# Minibinder variants against a bacterial DUF1795 domain-containing protein

The binder covered a surface of β-strands, bordered by loops and short stretches of helix, on a bacterial DUF1795 domain-containing protein. The binder itself was a 65-residue chain of three helices. All structures and changes in binding were computed from modelled interfaces, and none was measured.

Target sequence: MEWVRISFGTFSLKTTREWQFFPIERFILARPDTRVGLLKISPAENSPQLSPSADDLFRSMEKLIAATPLSAPFDVRKPQSNDPLFGAASYKIHSNQQDFFTRAWFLSRDRHITFATYGCPWATYQTDAAQREIYQCEQMVLSIRHEAS

Starting binder sequence: SGYKKAAEELAKEIIELIKVAYKVMDTNHLYILALMIEHAKNEKEYEKVKKMYDKLYDEVMKKLQ

Modelled complex:
């Protein structure tokens, strides 16, 4: 499938036509045609005037994940000093008597820190469709750019 | 069946509610409902999500007043 860049003001990312985007003032929801999960992107301008180190970003990830999940995180990607600086982790959350798989990405680029989560029912995350959606989400998140204003 | 059409409409309603709810509350519960409705397999599961949605809708509208 062909990847194309789309823009929402100064925020942009690469995606395919398989994803529908619903921009909301402070964040973006994305829904795939396969309808297993949902992606939420929070392109917050929490850019410190100084870019965070890999360790700083990892500590921020740990704090945010520890506030909410049922289980210890797994498939953890620790941020490393390369461009883009990003980390990721998967975890299970329990909500409304149901378990959900979540994968979170943290990206530091273009003086912005972006937080994104993909979620789906826990029972579905190992299906081929969910794994394809998760892969696409990672590629979309890693393609995020913020234009200087 | 009738619940599938209603579930499609509810999915749209949840997204529309998120667009205003973020102003007054944490929208994580609404995101969970959006995931749940995509996977409702029968009318009982649809009605569970609808009931939760109606409670959150009322809460949002009260906070927007």
């Amino acid at each position: 499938m062909e990847w194309v860049r789309i823009s929402f003001g100064t925020f942009s990312l690469k995606t395919t036509r398989e994803w529908q985007f619903f921009p909301i003032e402070r964040f973006i929801l994305a829904r795939p045609d396969t309808r297993v999960g949902l992606l939420k992107i929070s392109p917050a301008e929490n850019s410190p005037q100084l870019s965070p180190s890999a360790d700083d970003l990892f500590r921020s990830m740990e704090k945010l994940i520890a506030a909410t999940p049922l289980s210890a995180p797994f498939d953890v990607r620790k941020p490393q000093s390369n461009d883009p600086l990003f980390g990721a982790a998967s975890y299970k959350i329990h909500s409304n008597q149901q378990d959900f798989f979540t994968r979170a990405w943290f990206l530091s680029r273009d003086r912005h820190i972006t937080f994104a989560t993909y979620g789906c029912p826990w029972a579905t995350y190992q299906t081929d469709a969910a794994q394809r959606e998760i892969y696409q989400c990672e590629q979309m998140v890693l393609s995020i750019r913020h234009e200087a204003s | 069946s009738g619940y599938k059409k209603a579930a499609e409409e509810l999915a749209k309603e949840i997204i529309e509610l998120i667009k205003v709810a973020y102003k007054v509350m944490d929208t994580n519960h609404l995101y969970i409902l959006a995931l749940m409705i995509e996977h409702a397999k029968n009318e009982k599961e649809y009605e569970k999500v609808k009931k939760m949605y109606d409670k959150l809708y009322d809460e949002v509208m009260k906070k927007l007043q």

Each variant was compared with its parent, the best design at that point. Target residues are identified as such below, and all others belong to the binder.

## Positions across the binder's three helices

The starting design could not be placed reliably on the target, so its residues had no assignable contacts. The first variant changed Tyr22 to Phe in helix 1, Asn28 to Asp in helix 2 and Met52 to Phe in helix 3. The predicted verdict was a loss. The variant also lacked a dependable binding mode, and the effects of the lost hydroxyl, added charge and new ring could not be separated.

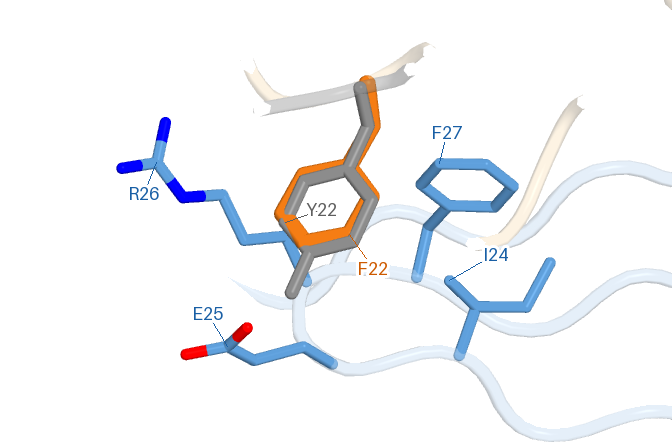
Tyr22 to Phe, with the old side chain gray, the new one orange, and target Ile24, Glu25, Arg26 and Phe27 blue. Here and below, any dashes link polar atoms that lie close in one sampled model; only those that persist from model to model count as bonds in the text.

When Gly2 to Lys in helix 1 and Tyr31 to Ala in helix 2 were applied, contact with the target was predicted to weaken. Placement remained uncertain, leaving no contacts to explain the result.

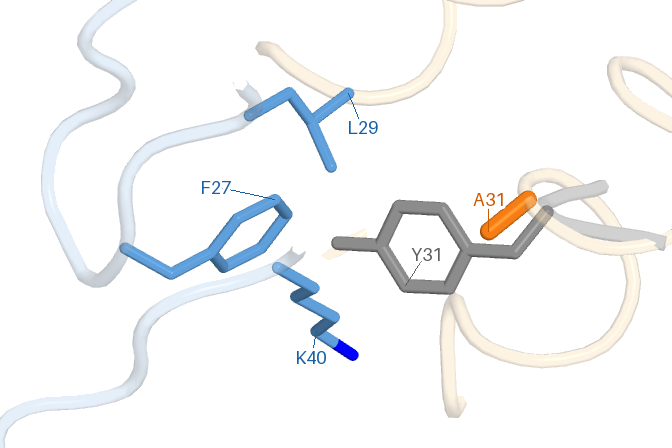
Tyr31 to Ala, with target Phe27, Leu29 and Lys40.

The binder with Lys19 to Arg and Tyr22 to Phe in helix 1, plus Ile32 to Leu in helix 2, was expected to bind about as avidly as the parent. It too had no settled position. All three substitutions were conservative, which may explain the neutral result, and the parent was retained.

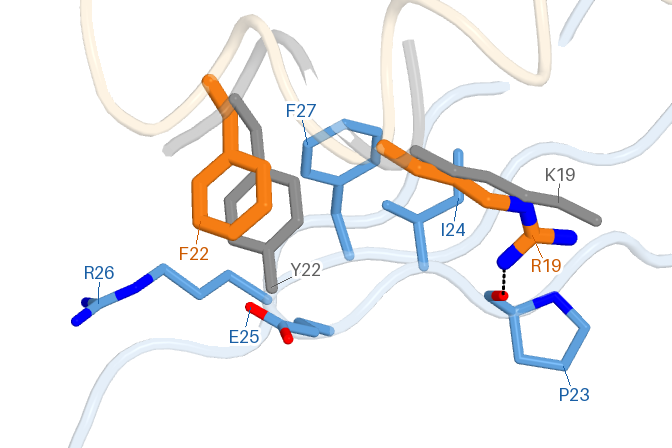
Tyr22 to Phe and Lys19 to Arg, with target residues Pro23 through Phe27.

Tyr31 to Trp, Leu35 to Phe and Glu38 to Trp together put larger aromatic side chains along helix 2. The computed verdict was a loss. No reliable interface emerged, suggesting that extra aromatic surface was not enough to seat this helix.

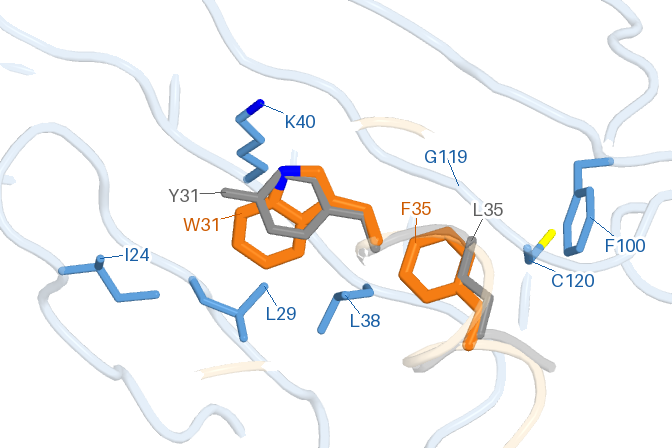
Leu35 to Phe and Tyr31 to Trp, with target Leu29, Leu38, Lys40 and Phe100.

With Tyr22 to Arg alone, binding was predicted to weaken. A flexible cation had replaced an aromatic ring, but the modelled complex was too uncertain to show which property mattered.

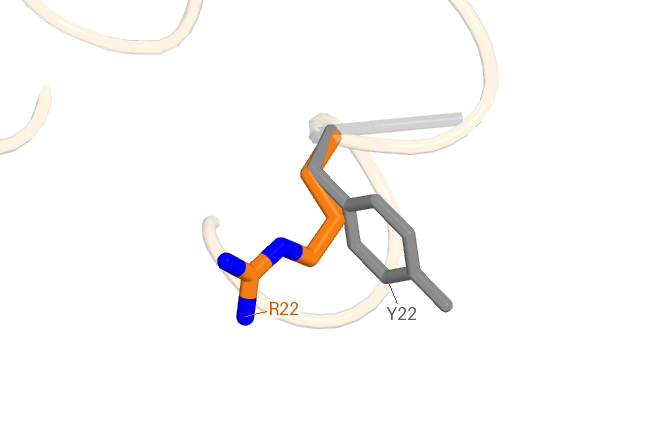
Tyr22 to Arg, with the parent laid onto the variant's pose and no target residue near enough to draw.

The binder with Leu35 to Trp was expected to bind less avidly than the parent. Its position was again unresolved. Both variants with an aromatic residue here had fared worse, consistent with limited room at position 35.

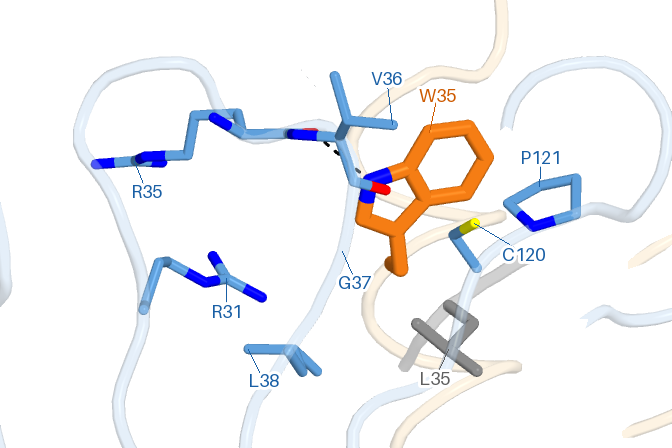
Leu35 to Trp, with target Val36, Gly37, Leu38, Cys120 and Pro121.

Met36 to Phe exchanged a flexible side chain in helix 2 for a rigid ring. The predicted verdict was a loss, with no trustworthy contacts to account for it. The starting design remained the parent.

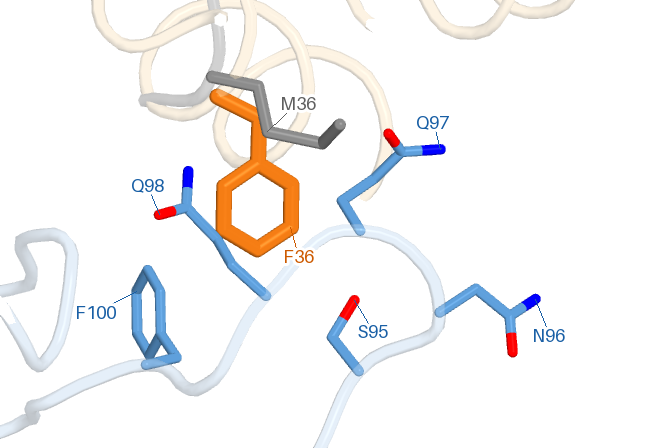
Met36 to Phe, with target Ser95, Asn96, Gln97, Gln98 and Phe100.

## The target strands around Leu29 and Leu38

When Ile18 to Trp in helix 1 and Tyr31 to Gln were applied, contact with the target was predicted to strengthen greatly, and the binder took up a defined position. Trp18 lay against target Ile24, Leu29 and Lys40. Gln31 also touched target Lys40, and it hydrogen-bonded to the backbone of target Leu38 and to both the backbone and side chain of target Thr117. An amide can donate and accept hydrogen bonds, which plausibly helped fix the helix in place, although neither substitution was tested alone here. This variant became the parent.

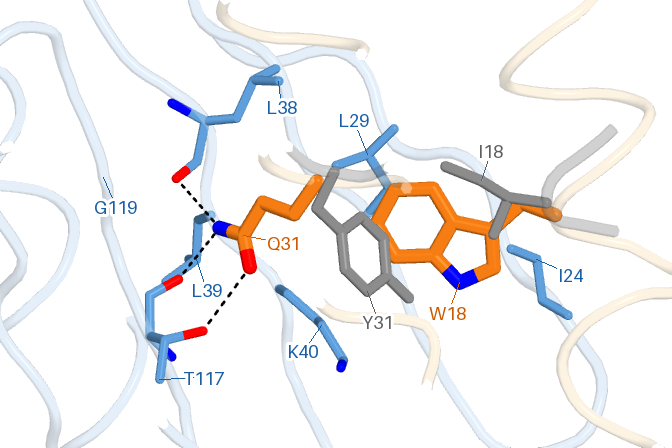
Tyr31 to Gln and Ile18 to Trp, with target Ile24, Leu29, Leu38, Lys40 and Thr117.

Ala34 in helix 2 only grazed target Leu38. The binder with Ala34 to Tyr was expected to bind far less avidly than the parent. It lost its defined position, perhaps because the interface, as arranged in this parent, could not accommodate the ring.

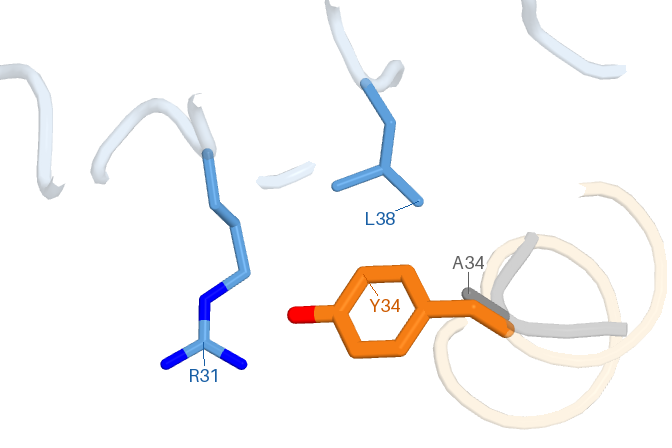
Ala34 to Tyr laid onto the parent's pose, with target Arg31 and Leu38.

Lys19 to Ile was paired with Ala34 to Lys. Lys19 had rested on target Ile24, while Ala34 made its marginal contact with target Leu38. The computed verdict was a large loss. The variant could not be placed with confidence, so it was unclear whether removing one lysine or adding the other was responsible.

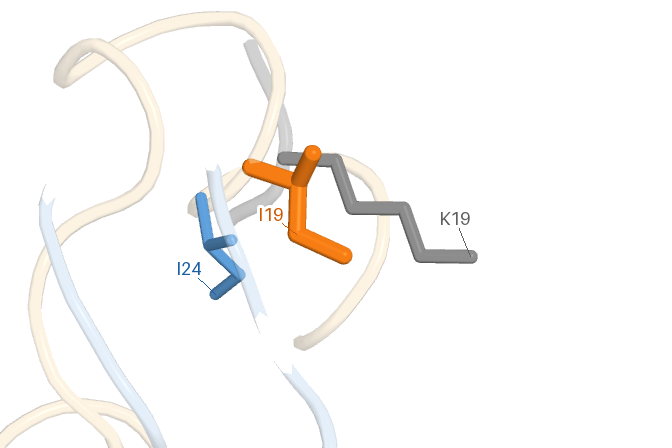
Lys19 to Ile laid onto the parent's pose, with target Ile24.

## The target segment from Phe22 to Arg31

The next variant combined Lys12 to Asp and Ile15 to Val in helix 1 with His29 to Glu in helix 2. Ile15 had touched target Leu29, whereas Lys12 and His29 had no consistent partner. With these substitutions, binding was predicted to strengthen.

Asp12 formed a salt bridge with target Arg31, Val15 met target Phe22, and Glu29 made no lasting contact. Trp18 gained contact with target Leu38, while Gln31 lost its hydrogen bond to that residue's backbone and Asn28 lost its bonds to target Lys40 and Leu64. Reversing a positive charge near an arginine was a plausible benefit, but it was not isolated. All three substitutions were carried forward.

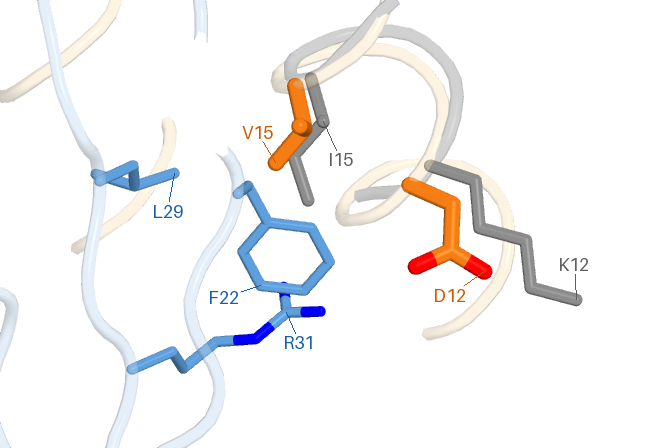
Ile15 to Val and Lys12 to Asp, with target Phe22, Leu29 and Arg31.

Ala34 to Tyr was then applied to the new parent, in which the alanine still only brushed target Leu38. This binder was expected to bind more avidly than the parent. Tyr34 packed against target Arg31 and Leu38, and Met36 reached target Gln98, although Asn28 lost contact with target Ala66 and Leu35 with target Leu38.

The same substitution had thus given opposite results in two backgrounds. The intervening changes may have shifted the binder, or held target Arg31 where a ring could lie against it. Tyr34 was kept.

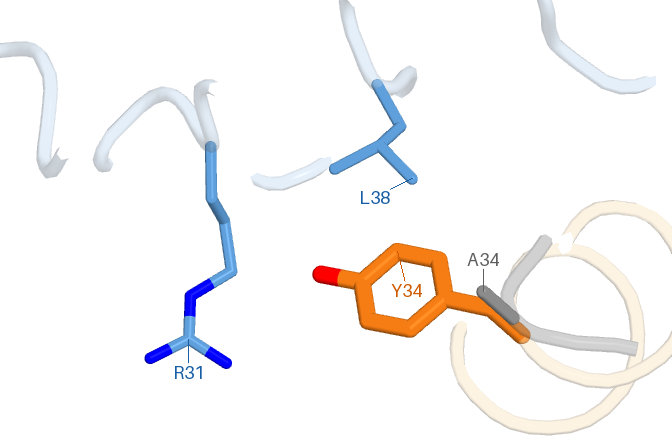
Ala34 to Tyr, with target Arg31 and Leu38.

Trp18 to Ile restored the starting residue at a position where the indole had touched target Ile24, Phe27, Leu29 and Leu38. The predicted verdict was a gain. Ile18 kept the contacts with target Phe27 and Leu29, Gln31 settled against target Leu38, and Met36 left target Gln98. The smaller side chain may have let the helices sit more comfortably on the strands. Tryptophan was dispensable in this background, which suggested that Gln31 had mattered more in the earlier pair. This variant became the parent.

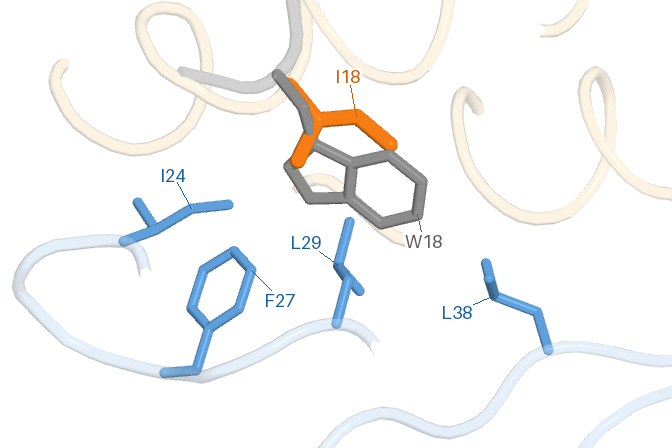
Trp18 to Ile, with target Ile24, Phe27, Leu29 and Leu38.

## Helix 2 and the target loop at Arg35

Glu29 to Leu, Glu38 to Ile and His39 to Leu made three polar positions in helix 2 hydrophobic. Glu29 had scarcely reached target Asn96, while Glu38 lay against target Arg35 and formed a salt bridge with it. His39 had hydrogen-bonded to the backbone of target Val36 and touched both that residue and target Pro121. With these substitutions, contact was predicted to weaken sharply, and no reliable binding mode remained. Losing the salt bridge and hydrogen bond was a likely cause, since aliphatic side chains can form neither.

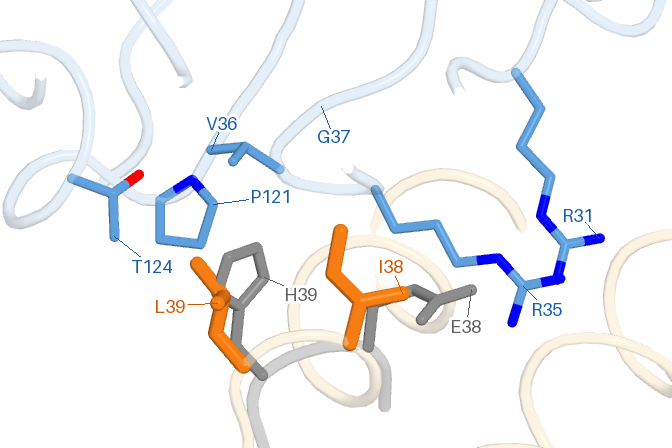
His39 to Leu and Glu38 to Ile, with target Arg35, Val36, Gly37 and Pro121.

Tyr34 to Gln replaced the ring that lay against target Arg31 and Leu38. This binder was expected to bind far less avidly than the parent. Gln34 still touched target Leu38 but no longer target Arg31, and a new contact between Gln31 and target Leu29 evidently did not compensate. In this background, a broad aromatic face probably suited the arginine better than a flexible amide.

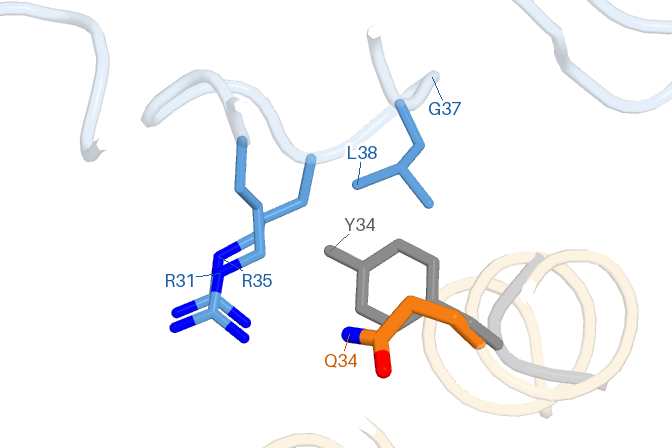
Tyr34 to Gln, with target Arg31, Arg35, Gly37 and Leu38.

His39 to Trp enlarged the ring that bonded to target Val36 and rested on target Pro121. The computed verdict was a large loss, and the binder's placement became uncertain. The indole may have been too bulky to reproduce the histidine's hydrogen-bond geometry.

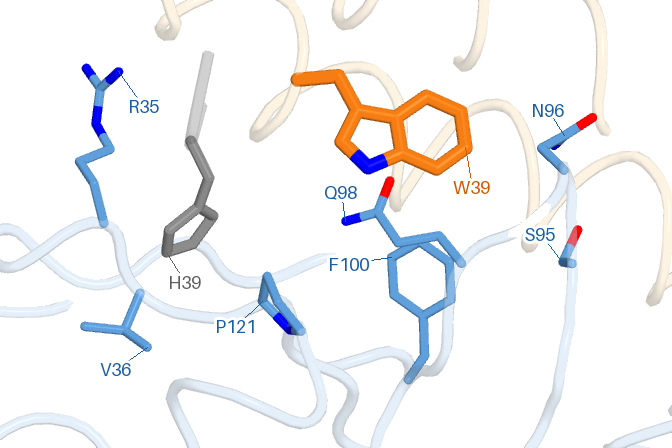
His39 to Trp laid onto the parent's pose, with target Arg35, Val36, Phe100 and Pro121.

Val15 to Phe was combined with His39 to Tyr. Val15 had touched target Phe22, and His39 had engaged target Val36 and Pro121. With both applied, binding was predicted to weaken greatly.

Phe15 reached target Phe22, Arg31 and Leu38, while Tyr39 lay against target Pro121 and Thr124 without the backbone hydrogen bond. Asp12 gained a salt bridge to target Arg35, and Tyr34 a hydrogen bond to target Arg31. However, Lys19 left target Ile24, Tyr22 left target Arg26, and Asn28 lost its bond to the backbone of target Ile65. The larger rings may have tilted the binder away from those contacts, though neither substitution was isolated.

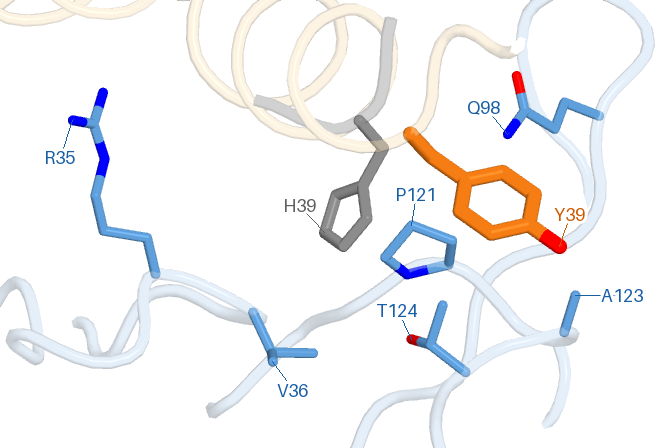
His39 to Tyr, with target Arg35, Val36, Pro121 and Thr124.

## The interface as a whole

The best design carried Lys12 to Asp, Ile15 to Val, His29 to Glu, Tyr31 to Gln and Ala34 to Tyr. It was predicted to bind far better than the starting design, through a confidently modelled interface.

Final binder sequence: SGYKKAAEELADEIVELIKVAYKVMDTNELQILYLMIEHAKNEKEYEKVKKMYDKLYDEVMKKLQ

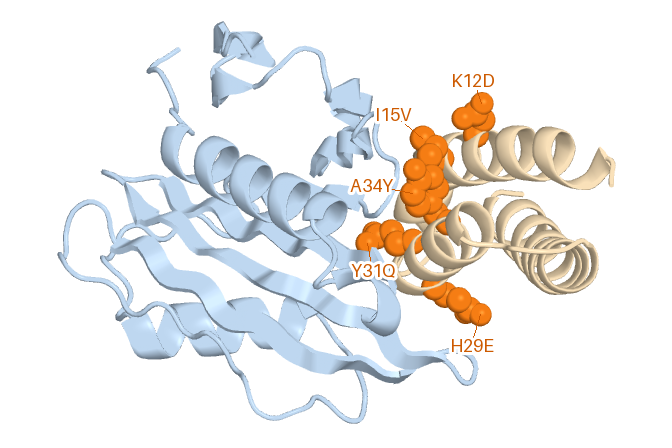
The final complex, with the target pale blue, the binder pale orange and side chains that differ from the start shown as orange spheres.

On helix 1, the predictions favored a design with an acid at position 12 opposite target Arg31, and compact hydrophobic residues at 15 and 18 against target Phe22, Phe27 and Leu29. Lys19 rested on target Ile24, while Tyr22 covered target Ile24 through Phe27 and hydrogen-bonded to target Glu25.

On helix 2, they favored glutamine at 31 beside target Leu38, and tyrosine at 34 against target Arg31, the latter only once Asp12, Val15 and Glu29 were present. The nonaromatic, hydrophobic Ile32, Leu35 and Met36 gathered around target Phe100, with Met52 of helix 3 on nearby target Asn96. Polar residues flanked this patch: Asn28 bonded to the backbone of target Ile65, Glu38 paired with target Arg35, and His39 bonded to the backbone of target Val36.

The predictions disfavored every variant that replaced His39, including the one that also removed the acid at 38. Aromatic residues at 35 or 36 and arginine at 22 also fared worse, although they were tried only in the poorly placed starting design. Overall, the predictions favored side chains sized to their sites, with charged and backbone partners satisfied, over bulk that merely touched more of the target.